Changing a minibinder against a PilZ domain-containing protein

The target was a PilZ domain-containing protein from Oceanospirillaceae.

Target sequence, possibly a single domain: MISRMLQHRQQVNPMQSNERRFRQRYDASPLKLEIRQLGWFGRPKKAHHAIGRDFALGGIAIITPLKLKPGKRLLLTLENKDHRLQAVPATVVRTEAIQGDYLCALKFAIGELPESASRGVYTILQRLENTLKEPSIA

Starting binder sequence: MSEIEKRRRELKVDPKQRLELEASTDGRVSLRAYIDTEEYGETEITPPVRSREEVVEFFRVLNGGKDTEEFREHLRKLLEIYDELLAEVEELAQ

This is the structural model for those sequences.
């Protein structure tokens, strides 16, 4: 409802701070998502399911009953039929209260991973983006 | 022999990184990389590989595209495991 209107009414953000180029965001609802907050000494807490709202290579917006403050560090699990990523670090950029839940914009923080993991995670994020670009036509 | 059976082998690349190959009697292959990140626990990466060539490609990604003797040795072992798994599930499927 509001998200479609916002995209239309607000115009594409012409000053998109991502200087390389504007990246389209894709419906993330097909992804199976779990989030874990990081506790003391960075240990992951209990996993909670989340609903994907929209996805881009740099981050994902999710819907969750958890009130996650900006700056909160999370681990994500992202999965579809053919791909799985577990323990992907991300940071909450923005949180908005919506009807009983929260809409949280997350930025992937894959640079915090060892190089091998960072390369692997980035590659799978690209593959996930491609599957979301081309959802079932029928 | 209508049930799908699976076989798995692991290759430990170093103390913090292991690769798991799985083959099934329906002809599917999967690769999983587990990388100990210390701070975040173990990161699991499951690419959509379905062929020998895709396994090689993904392992090159993890290794940063470097063509070292160590990389070649680990790749050789990984592909031996791949070939052994396929032969094993092919036998089971008969």

All structures and effects on binding were a computer model's judgments of the interface, and none was measured.

1. The first mutant changed the binder's glutamine 17 to methionine, at a strand position that hydrogen-bonded to the target's Ser116. Predicted affinity fell, so the starting design remained the template, the best design so far. Methionine only grazed Ser116, and the binder's Leu62 lost its backbone hydrogen bond to that serine. Losing these polar contacts may explain the drop.

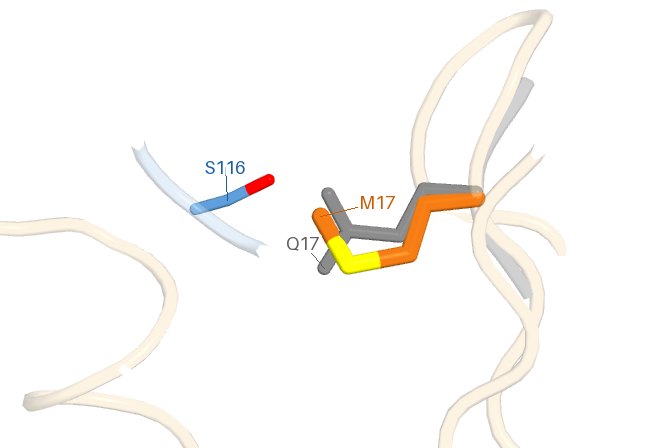
Glutamine 17 (gray) to methionine (orange), with the target's Ser116 in blue. Each close-up shows one of several predicted models, with close polar atoms joined by dashes; the text follows the consensus of the predictions, so the two can differ.

2. Leucine 62 to asparagine altered a helix residue that made backbone hydrogen bonds with the target's Ser116 and Arg119. This mutant was far less likely to bind, by the model, which could not place it reliably. Asparagine is polar and less suited to helices than leucine, so it may have unsettled the structure presenting those bonds.

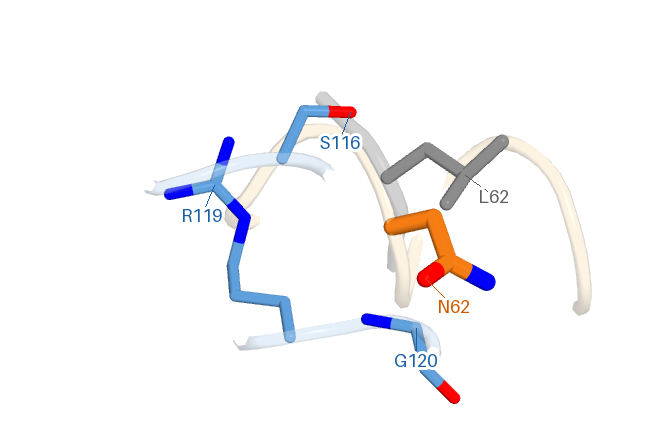
Leucine 62 to asparagine, overlaid on the template's pose near the target's Ser116, Arg119 and Gly120.

3. Three replacements came together: glutamate 3 to arginine, glutamine 17 to glutamate and glycine 65 to aspartate. Only Gln17 had a steady target partner, Ser116, while the other two sat in loops. The combination was predicted to weaken binding. Glu17 kept the hydrogen bond, but the binder's Thr43 and Phe58 lost contact with the target's Ala87 and Gly120, respectively. The altered charges may have shifted the fit.

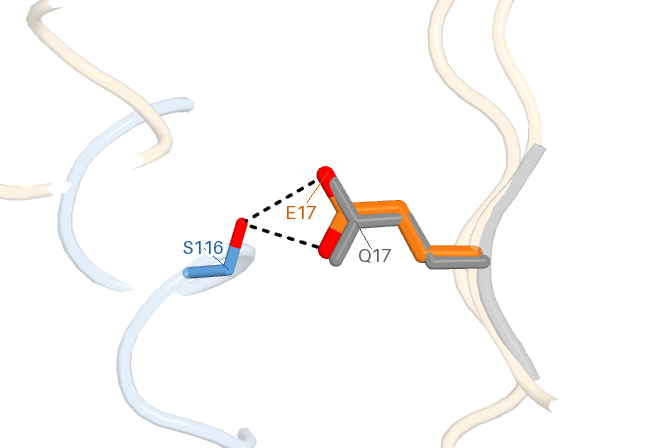
Glutamine 17 to glutamate, beside the target's Ser116.

4. This mutant combined isoleucine 35 to phenylalanine, tyrosine 40 to glutamine and threonine 46 to glycine. On the strands, Ile35 rested against the target's Ser116 and Ala117, and Thr46 paired backbones with its Arg84. Tyr40 reached from a loop to a target patch around Leu75. Predicted affinity fell sharply, and no dependable pose emerged. Crowding, lost ring contacts and a floppier strand were all possible causes.

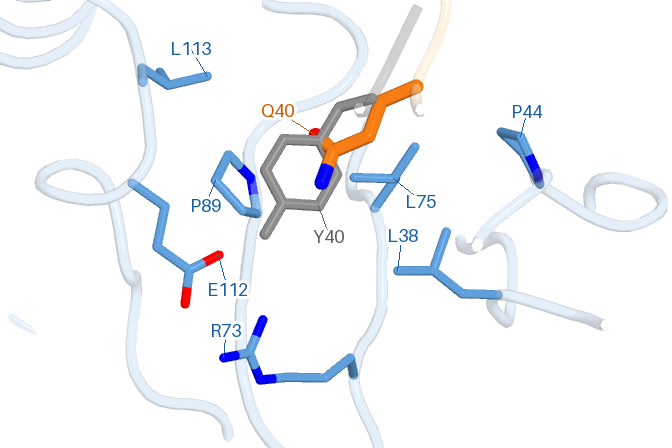
Tyrosine 40 to glutamine, with target residues including Leu38, Arg73, Leu75 and Glu112.

5. Isoleucine 45 to valine was paired with asparagine 63 to histidine. From its strand, Ile45 nestled among the target's Leu85, Ala117, Gly120, Val121 and Ile124, while the binder's helical Asn63 brushed the target's Arg119. The pair ranked much lower. His63 remained peripheral, but Val45 no longer reached Ala117 or Val121. Looser hydrophobic packing was plausible, although this mutant could not separate the two replacements.

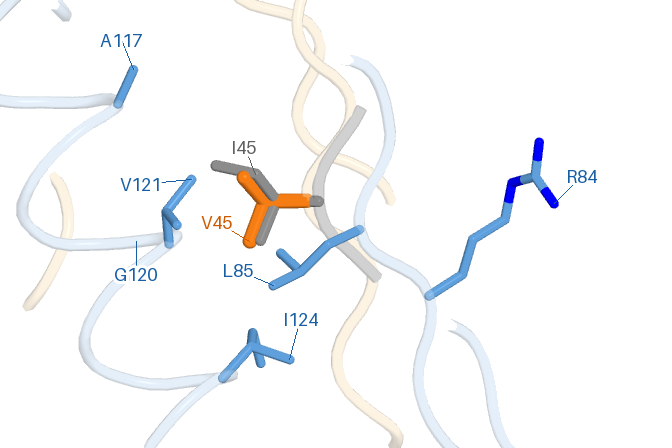
Isoleucine 45 to valine, among the target's Leu85, Ala117, Gly120, Val121 and Ile124.

6. Valine 61 to alanine changed a helix residue that lay against the target's Arg119 and made a backbone hydrogen bond to it. The mutant was predicted to bind much more weakly, and its placement was uncertain. Alanine can make the same backbone bond, which suggests that valine's side chain mattered for the fit.

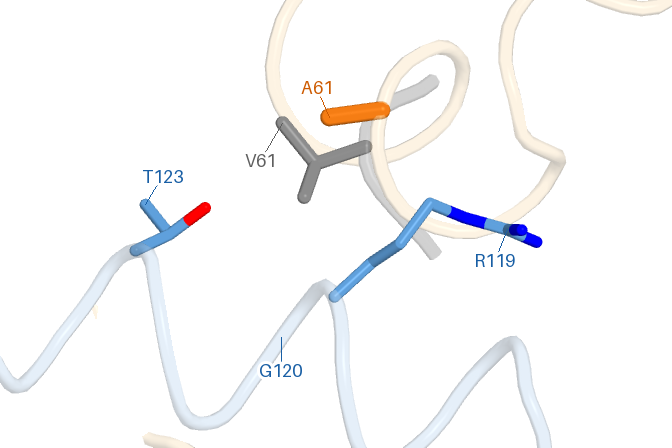
Valine 61 to alanine, near the target's Arg119, Gly120 and Thr123.

7. Next came tyrosine 40 to glutamate. This loop tyrosine touched the target's Leu38, Leu75, Pro89 and Glu112, with hydrogen bonds to Arg73 and Glu112. Predicted affinity dropped steeply, leaving no trustworthy pose to inspect. A charged carboxylate was probably a poor substitute for a ring covering a largely nonpolar patch, even with an arginine nearby.

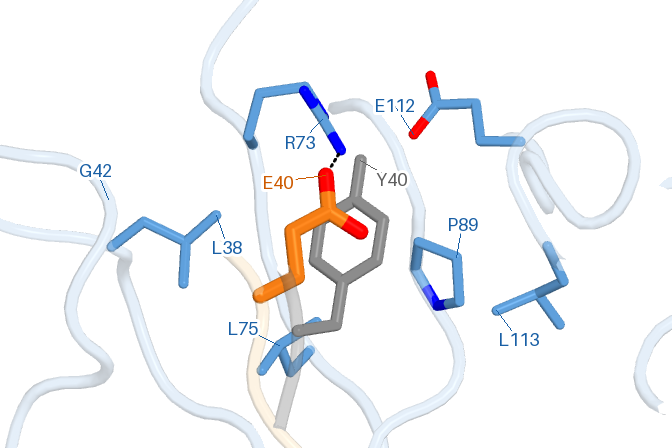
Tyrosine 40 to glutamate, with the target's Leu38, Arg73, Leu75, Pro89 and Glu112.

8. Glutamate 42 to phenylalanine came with phenylalanine 58 to leucine and leucine 62 to threonine. The strand residue Glu42 skimmed the target's Gln86 and Ala87. In the binder's helix, Phe58 met the target's Gly120, and Leu62 made backbone bonds with its Ser116 and Arg119. The model judged binding far less likely and found no convincing arrangement. Disturbed helix packing would fit both this result and mutant 2, but no single replacement could be blamed.

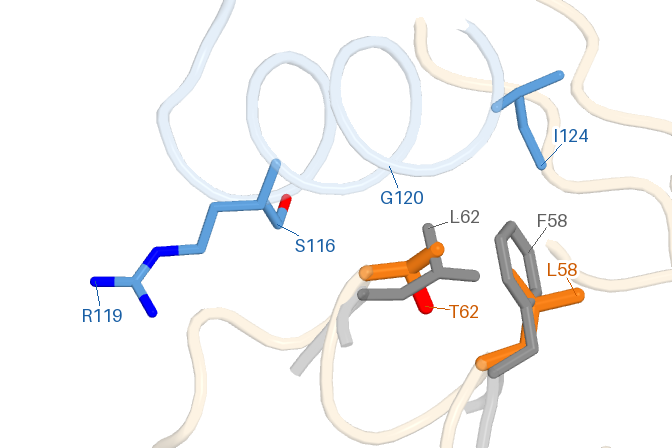
Leucine 62 to threonine and phenylalanine 58 to leucine, near the target's Ser116, Arg119, Gly120 and Ile124.

9. Valine 61 to leucine revisited the helix position facing the target's Arg119. It was predicted to weaken binding greatly. Leucine kept the Arg119 contacts and also reached the target's Thr123, but the binder's Phe58 came away from the target's Gly120. Taken with the alanine result, this suggested a space sized for valine, where extra bulk could displace a neighbor.

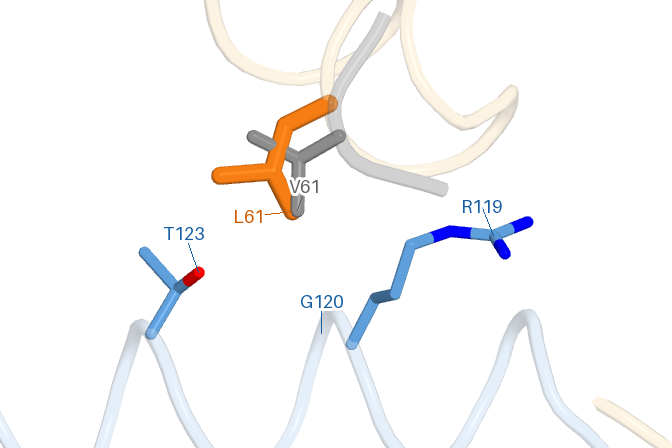
Valine 61 to leucine, beside the target's Arg119, Gly120 and Thr123.

10. Glutamine 17 to methionine returned, with threonine 37 to aspartate. Gln17 bonded to the target's Ser116, and the loop residue Thr37 touched the target's Leu113 and Pro114. Predicted affinity rose, and this mutant became the template. Met17 again only grazed Ser116, while Asp37 kept just Pro114, which the binder's Ile35 now touched too. Since methionine alone had ranked lower, aspartate appeared responsible, at least alongside Met17. It may have settled the loop differently around the proline.

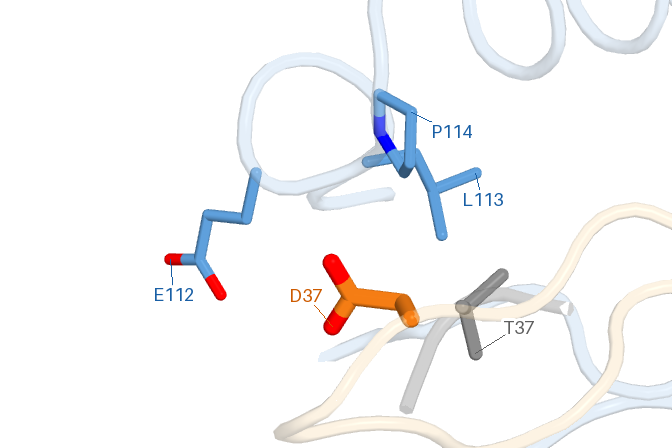
Threonine 37 to aspartate, near the target's Glu112, Leu113 and Pro114.

11. Proline 47 to asparagine changed a strand residue with only glancing contacts to the target's Asp82, Ile124 and Arg127. The mutant was predicted to bind much more tightly and took over as the template. Asn47 hydrogen-bonded to the target's His83 and Arg127 and leaned on its Ile124, as the binder's Phe58 now did. The amide probably helped by engaging polar partners that proline's ring could not.

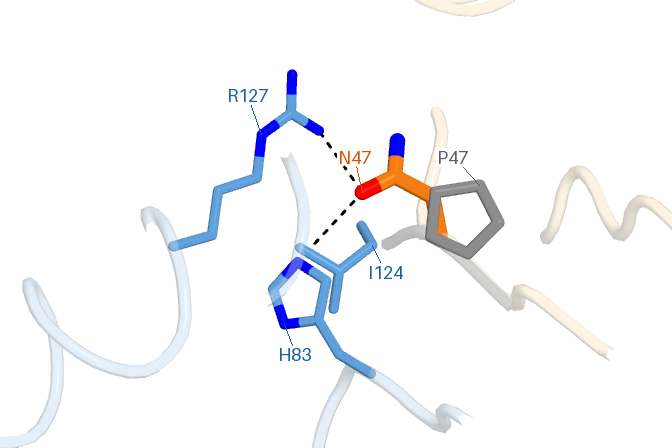
Proline 47 to asparagine, with the target's His83, Ile124 and Arg127.

12. Isoleucine 45 to alanine accompanied glutamate 57 to arginine. Ile45 filled the target's hydrophobic patch around Leu85, and the helix residue Glu57 formed a salt bridge with the target's Arg127. A large fall in predicted affinity followed. Ala45 touched only the target's Gly120, and Arg57 put a positive charge beside Arg127. Lost packing and charge repulsion could each have contributed.

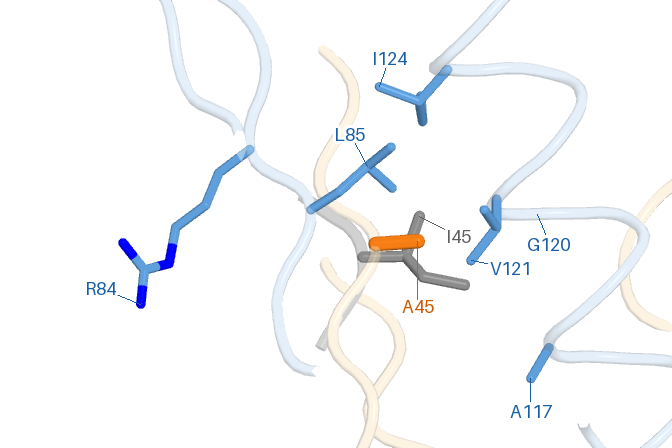
Isoleucine 45 to alanine, among the target's Leu85, Ala117, Gly120, Val121 and Ile124.

13. Isoleucine 45 to valine was then tried alone, in the same patch between the target's Leu85 and its helix. It ranked lower than the template. Valine kept most contacts but lost the target's Ala117, and the binder's Ile35 slipped off the target's Ser116. Isoleucine's extra carbon seemed to help fill the space and seat the neighboring strand.

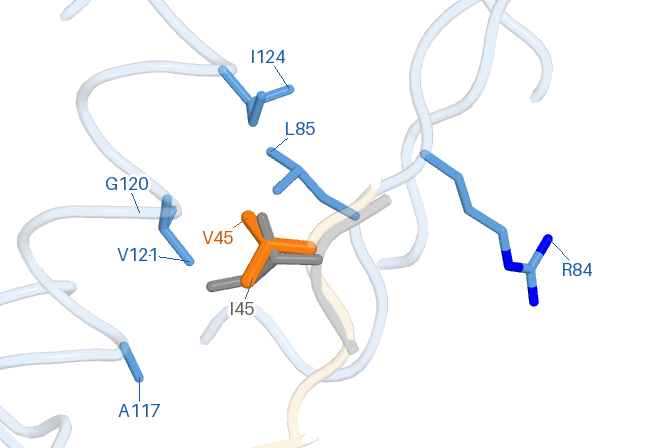
Isoleucine 45 to valine, with the target's Leu85, Ala117, Gly120, Val121 and Ile124.

14. This mutant carried threonine 46 to aspartate, asparagine 47 to leucine and valine 61 to tryptophan. On the target, the threonine paired with Arg84, the asparagine bonded to His83 and Arg127, and the valine met Arg119. Binding became far less likely by the model, with no reliable pose. Aspartate suits strands poorly, leucine cannot make side-chain hydrogen bonds, and tryptophan is very bulky, so any of them might have hurt.

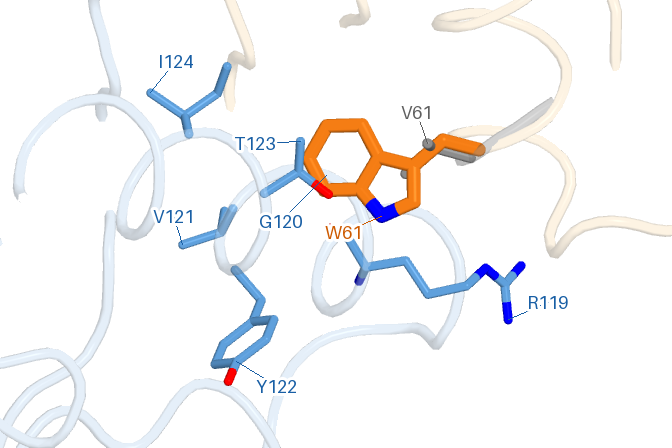
Valine 61 to tryptophan, overlaid on the template's pose beside target residues Arg119 through Ile124.

15. Isoleucine 45 to asparagine and asparagine 47 to tryptophan changed the strand residues facing the target's Leu85 patch and its His83 and Arg127, respectively. Predicted affinity fell heavily, and the model could not settle on a complex. A polar amide in the hydrophobic patch and a large ring at the polar site may both have been mismatched.

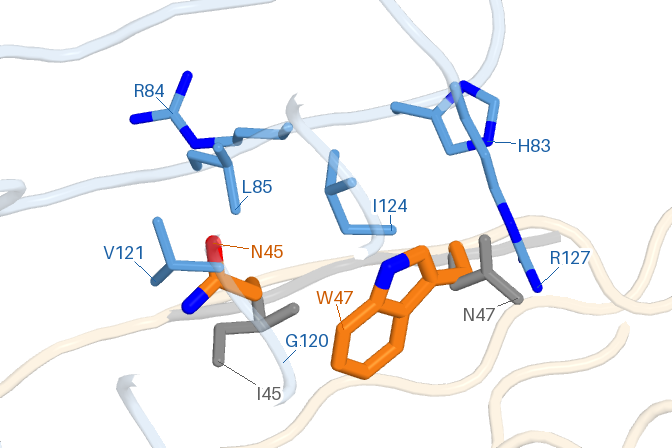
Isoleucine 45 to asparagine and asparagine 47 to tryptophan, overlaid on the template's pose near the target's His83, Leu85, Ile124 and Arg127.

16. Tyrosine 40 to isoleucine, asparagine 47 to glutamine and leucine 79 to glutamate came together. Tyr40 covered the target's Leu75 patch and bonded to its Arg73 and Glu112, while Asn47 bonded to the target's His83 and Arg127. Leu79, in the binder's second helix, had no steady target contact. The set was predicted to strengthen binding and became the template. Ile40 kept the target's Leu75 and Leu113, Gln47 kept its Ile124 and Arg127, and the binder's Phe58 regained the target's Gly120. No replacement could take sole credit, but tyrosine's hydrogen bonds appeared dispensable here when some nonpolar contact remained.

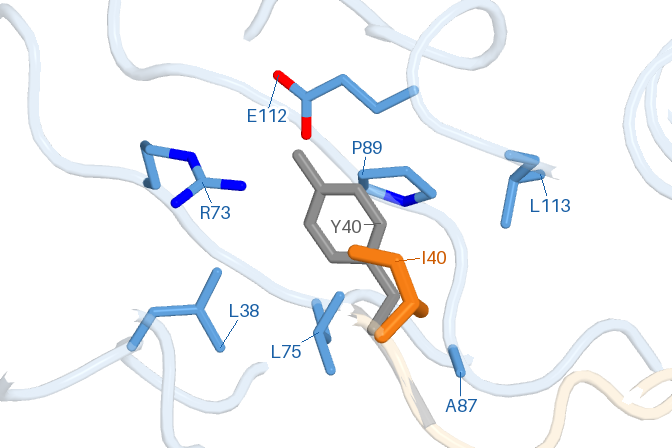
Tyrosine 40 to isoleucine, with target residues including Arg73, Leu75, Glu112 and Leu113.

17. Glutamate 39 to proline joined glutamate 44 to aspartate and glutamine 47 to methionine. The loop residue Glu39 brushed the target's Gly42. On the strand, Glu44 formed a salt bridge with the target's Arg84 and paired backbones with its Gln86, while Gln47 bonded to its Arg127. The mutant was predicted to bind more weakly. Asp44 kept both interactions, but Met47 touched Arg127 without a hydrogen bond, and the binder's Ile40 lost the target's Leu113. Either loss may have mattered.

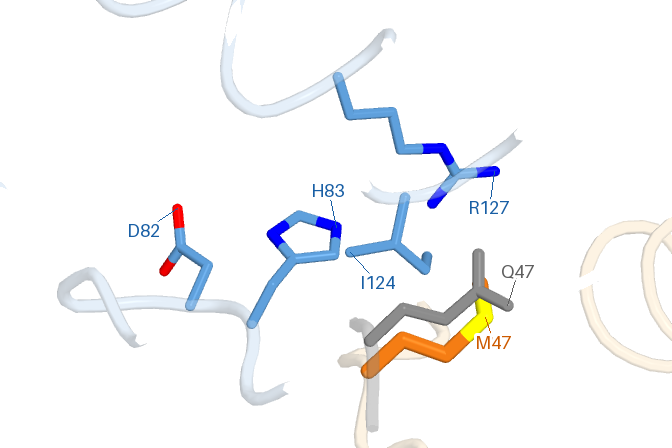
Glutamine 47 to methionine, near the target's Asp82, His83, Ile124 and Arg127.

18. Glutamate 42 to leucine was combined with glutamine 47 to tyrosine and glycine 64 to asparagine. On the target, the glutamate skimmed Gln86 and Ala87, the glutamine held Ile124 and Arg127, and the loop glycine grazed Arg119. This mutant ranked far lower. Tyr47 still bonded to Arg127, and Asn64 added hydrogen bonds to the target's Glu115 and Arg119. The binder's Met17 and Phe58 lost packing against the target's Ser116 and Ile124, respectively, but the contacts did not readily explain so large a fall.

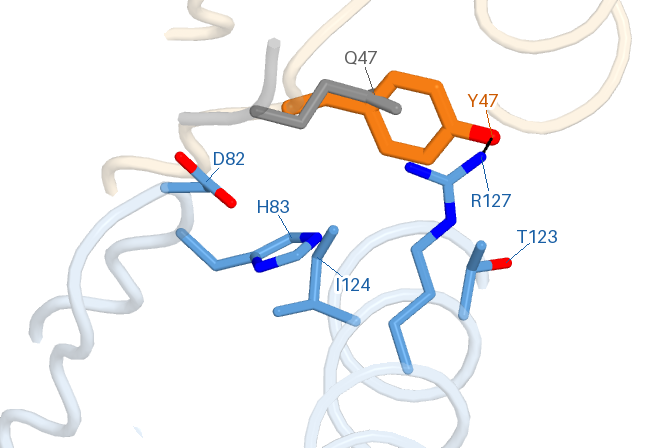
Glutamine 47 to tyrosine, near the target's Asp82, His83, Thr123, Ile124 and Arg127.

The best design overall was mutant 16, which had a confidently modeled interface and was predicted to bind much more tightly than the start. It carried glutamine 17 to methionine, threonine 37 to aspartate, tyrosine 40 to isoleucine, proline 47 to glutamine and leucine 79 to glutamate.

Final binder sequence: MSEIEKRRRELKVDPKMRLELEASTDGRVSLRAYIDDEEIGETEITQPVRSREEVVEFFRVLNGGKDTEEFREHLRKLEEIYDELLAEVEELAQ

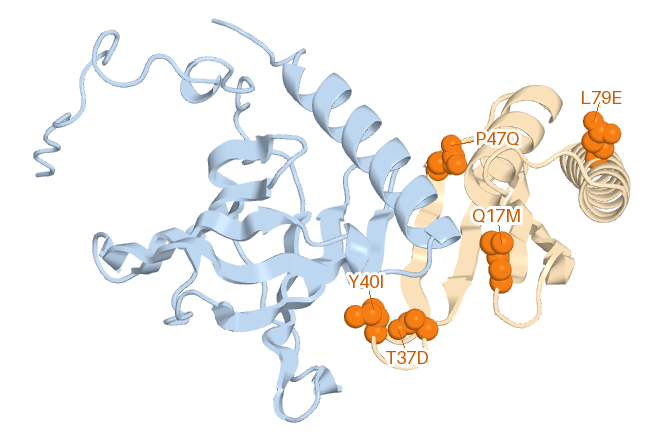
The final complex, with the target in pale blue, the binder in pale orange and side chains that differ from the start as orange spheres.

Against this target, the predictions favored a binder strand whose positions 44 and 46 paired backbones with the target's Gln86 and Arg84, with an acidic side chain at 44 meeting that arginine. On the same strand, they favored isoleucine at 45 to fill the hydrophobic patch, and asparagine or glutamine at 47 to hydrogen-bond with the target's Arg127. Nearby, the preferred binder had Ile35 and Asp37 against the target's Pro114, and a side chain with a substantial nonpolar surface at 40. Its helix kept Phe58, Val61 and Leu62 against the target helix around Arg119 and Gly120.

The predictions disfavored shrinking binder position 45, swapping Val61 for something smaller or larger, and placing glutamate at 40 or asparagine at 62. Less certainly, because these came only in combinations, they also argued against hydrophobic or aromatic replacements for the amide at 47, and against a positive charge at 57 facing the target's Arg127.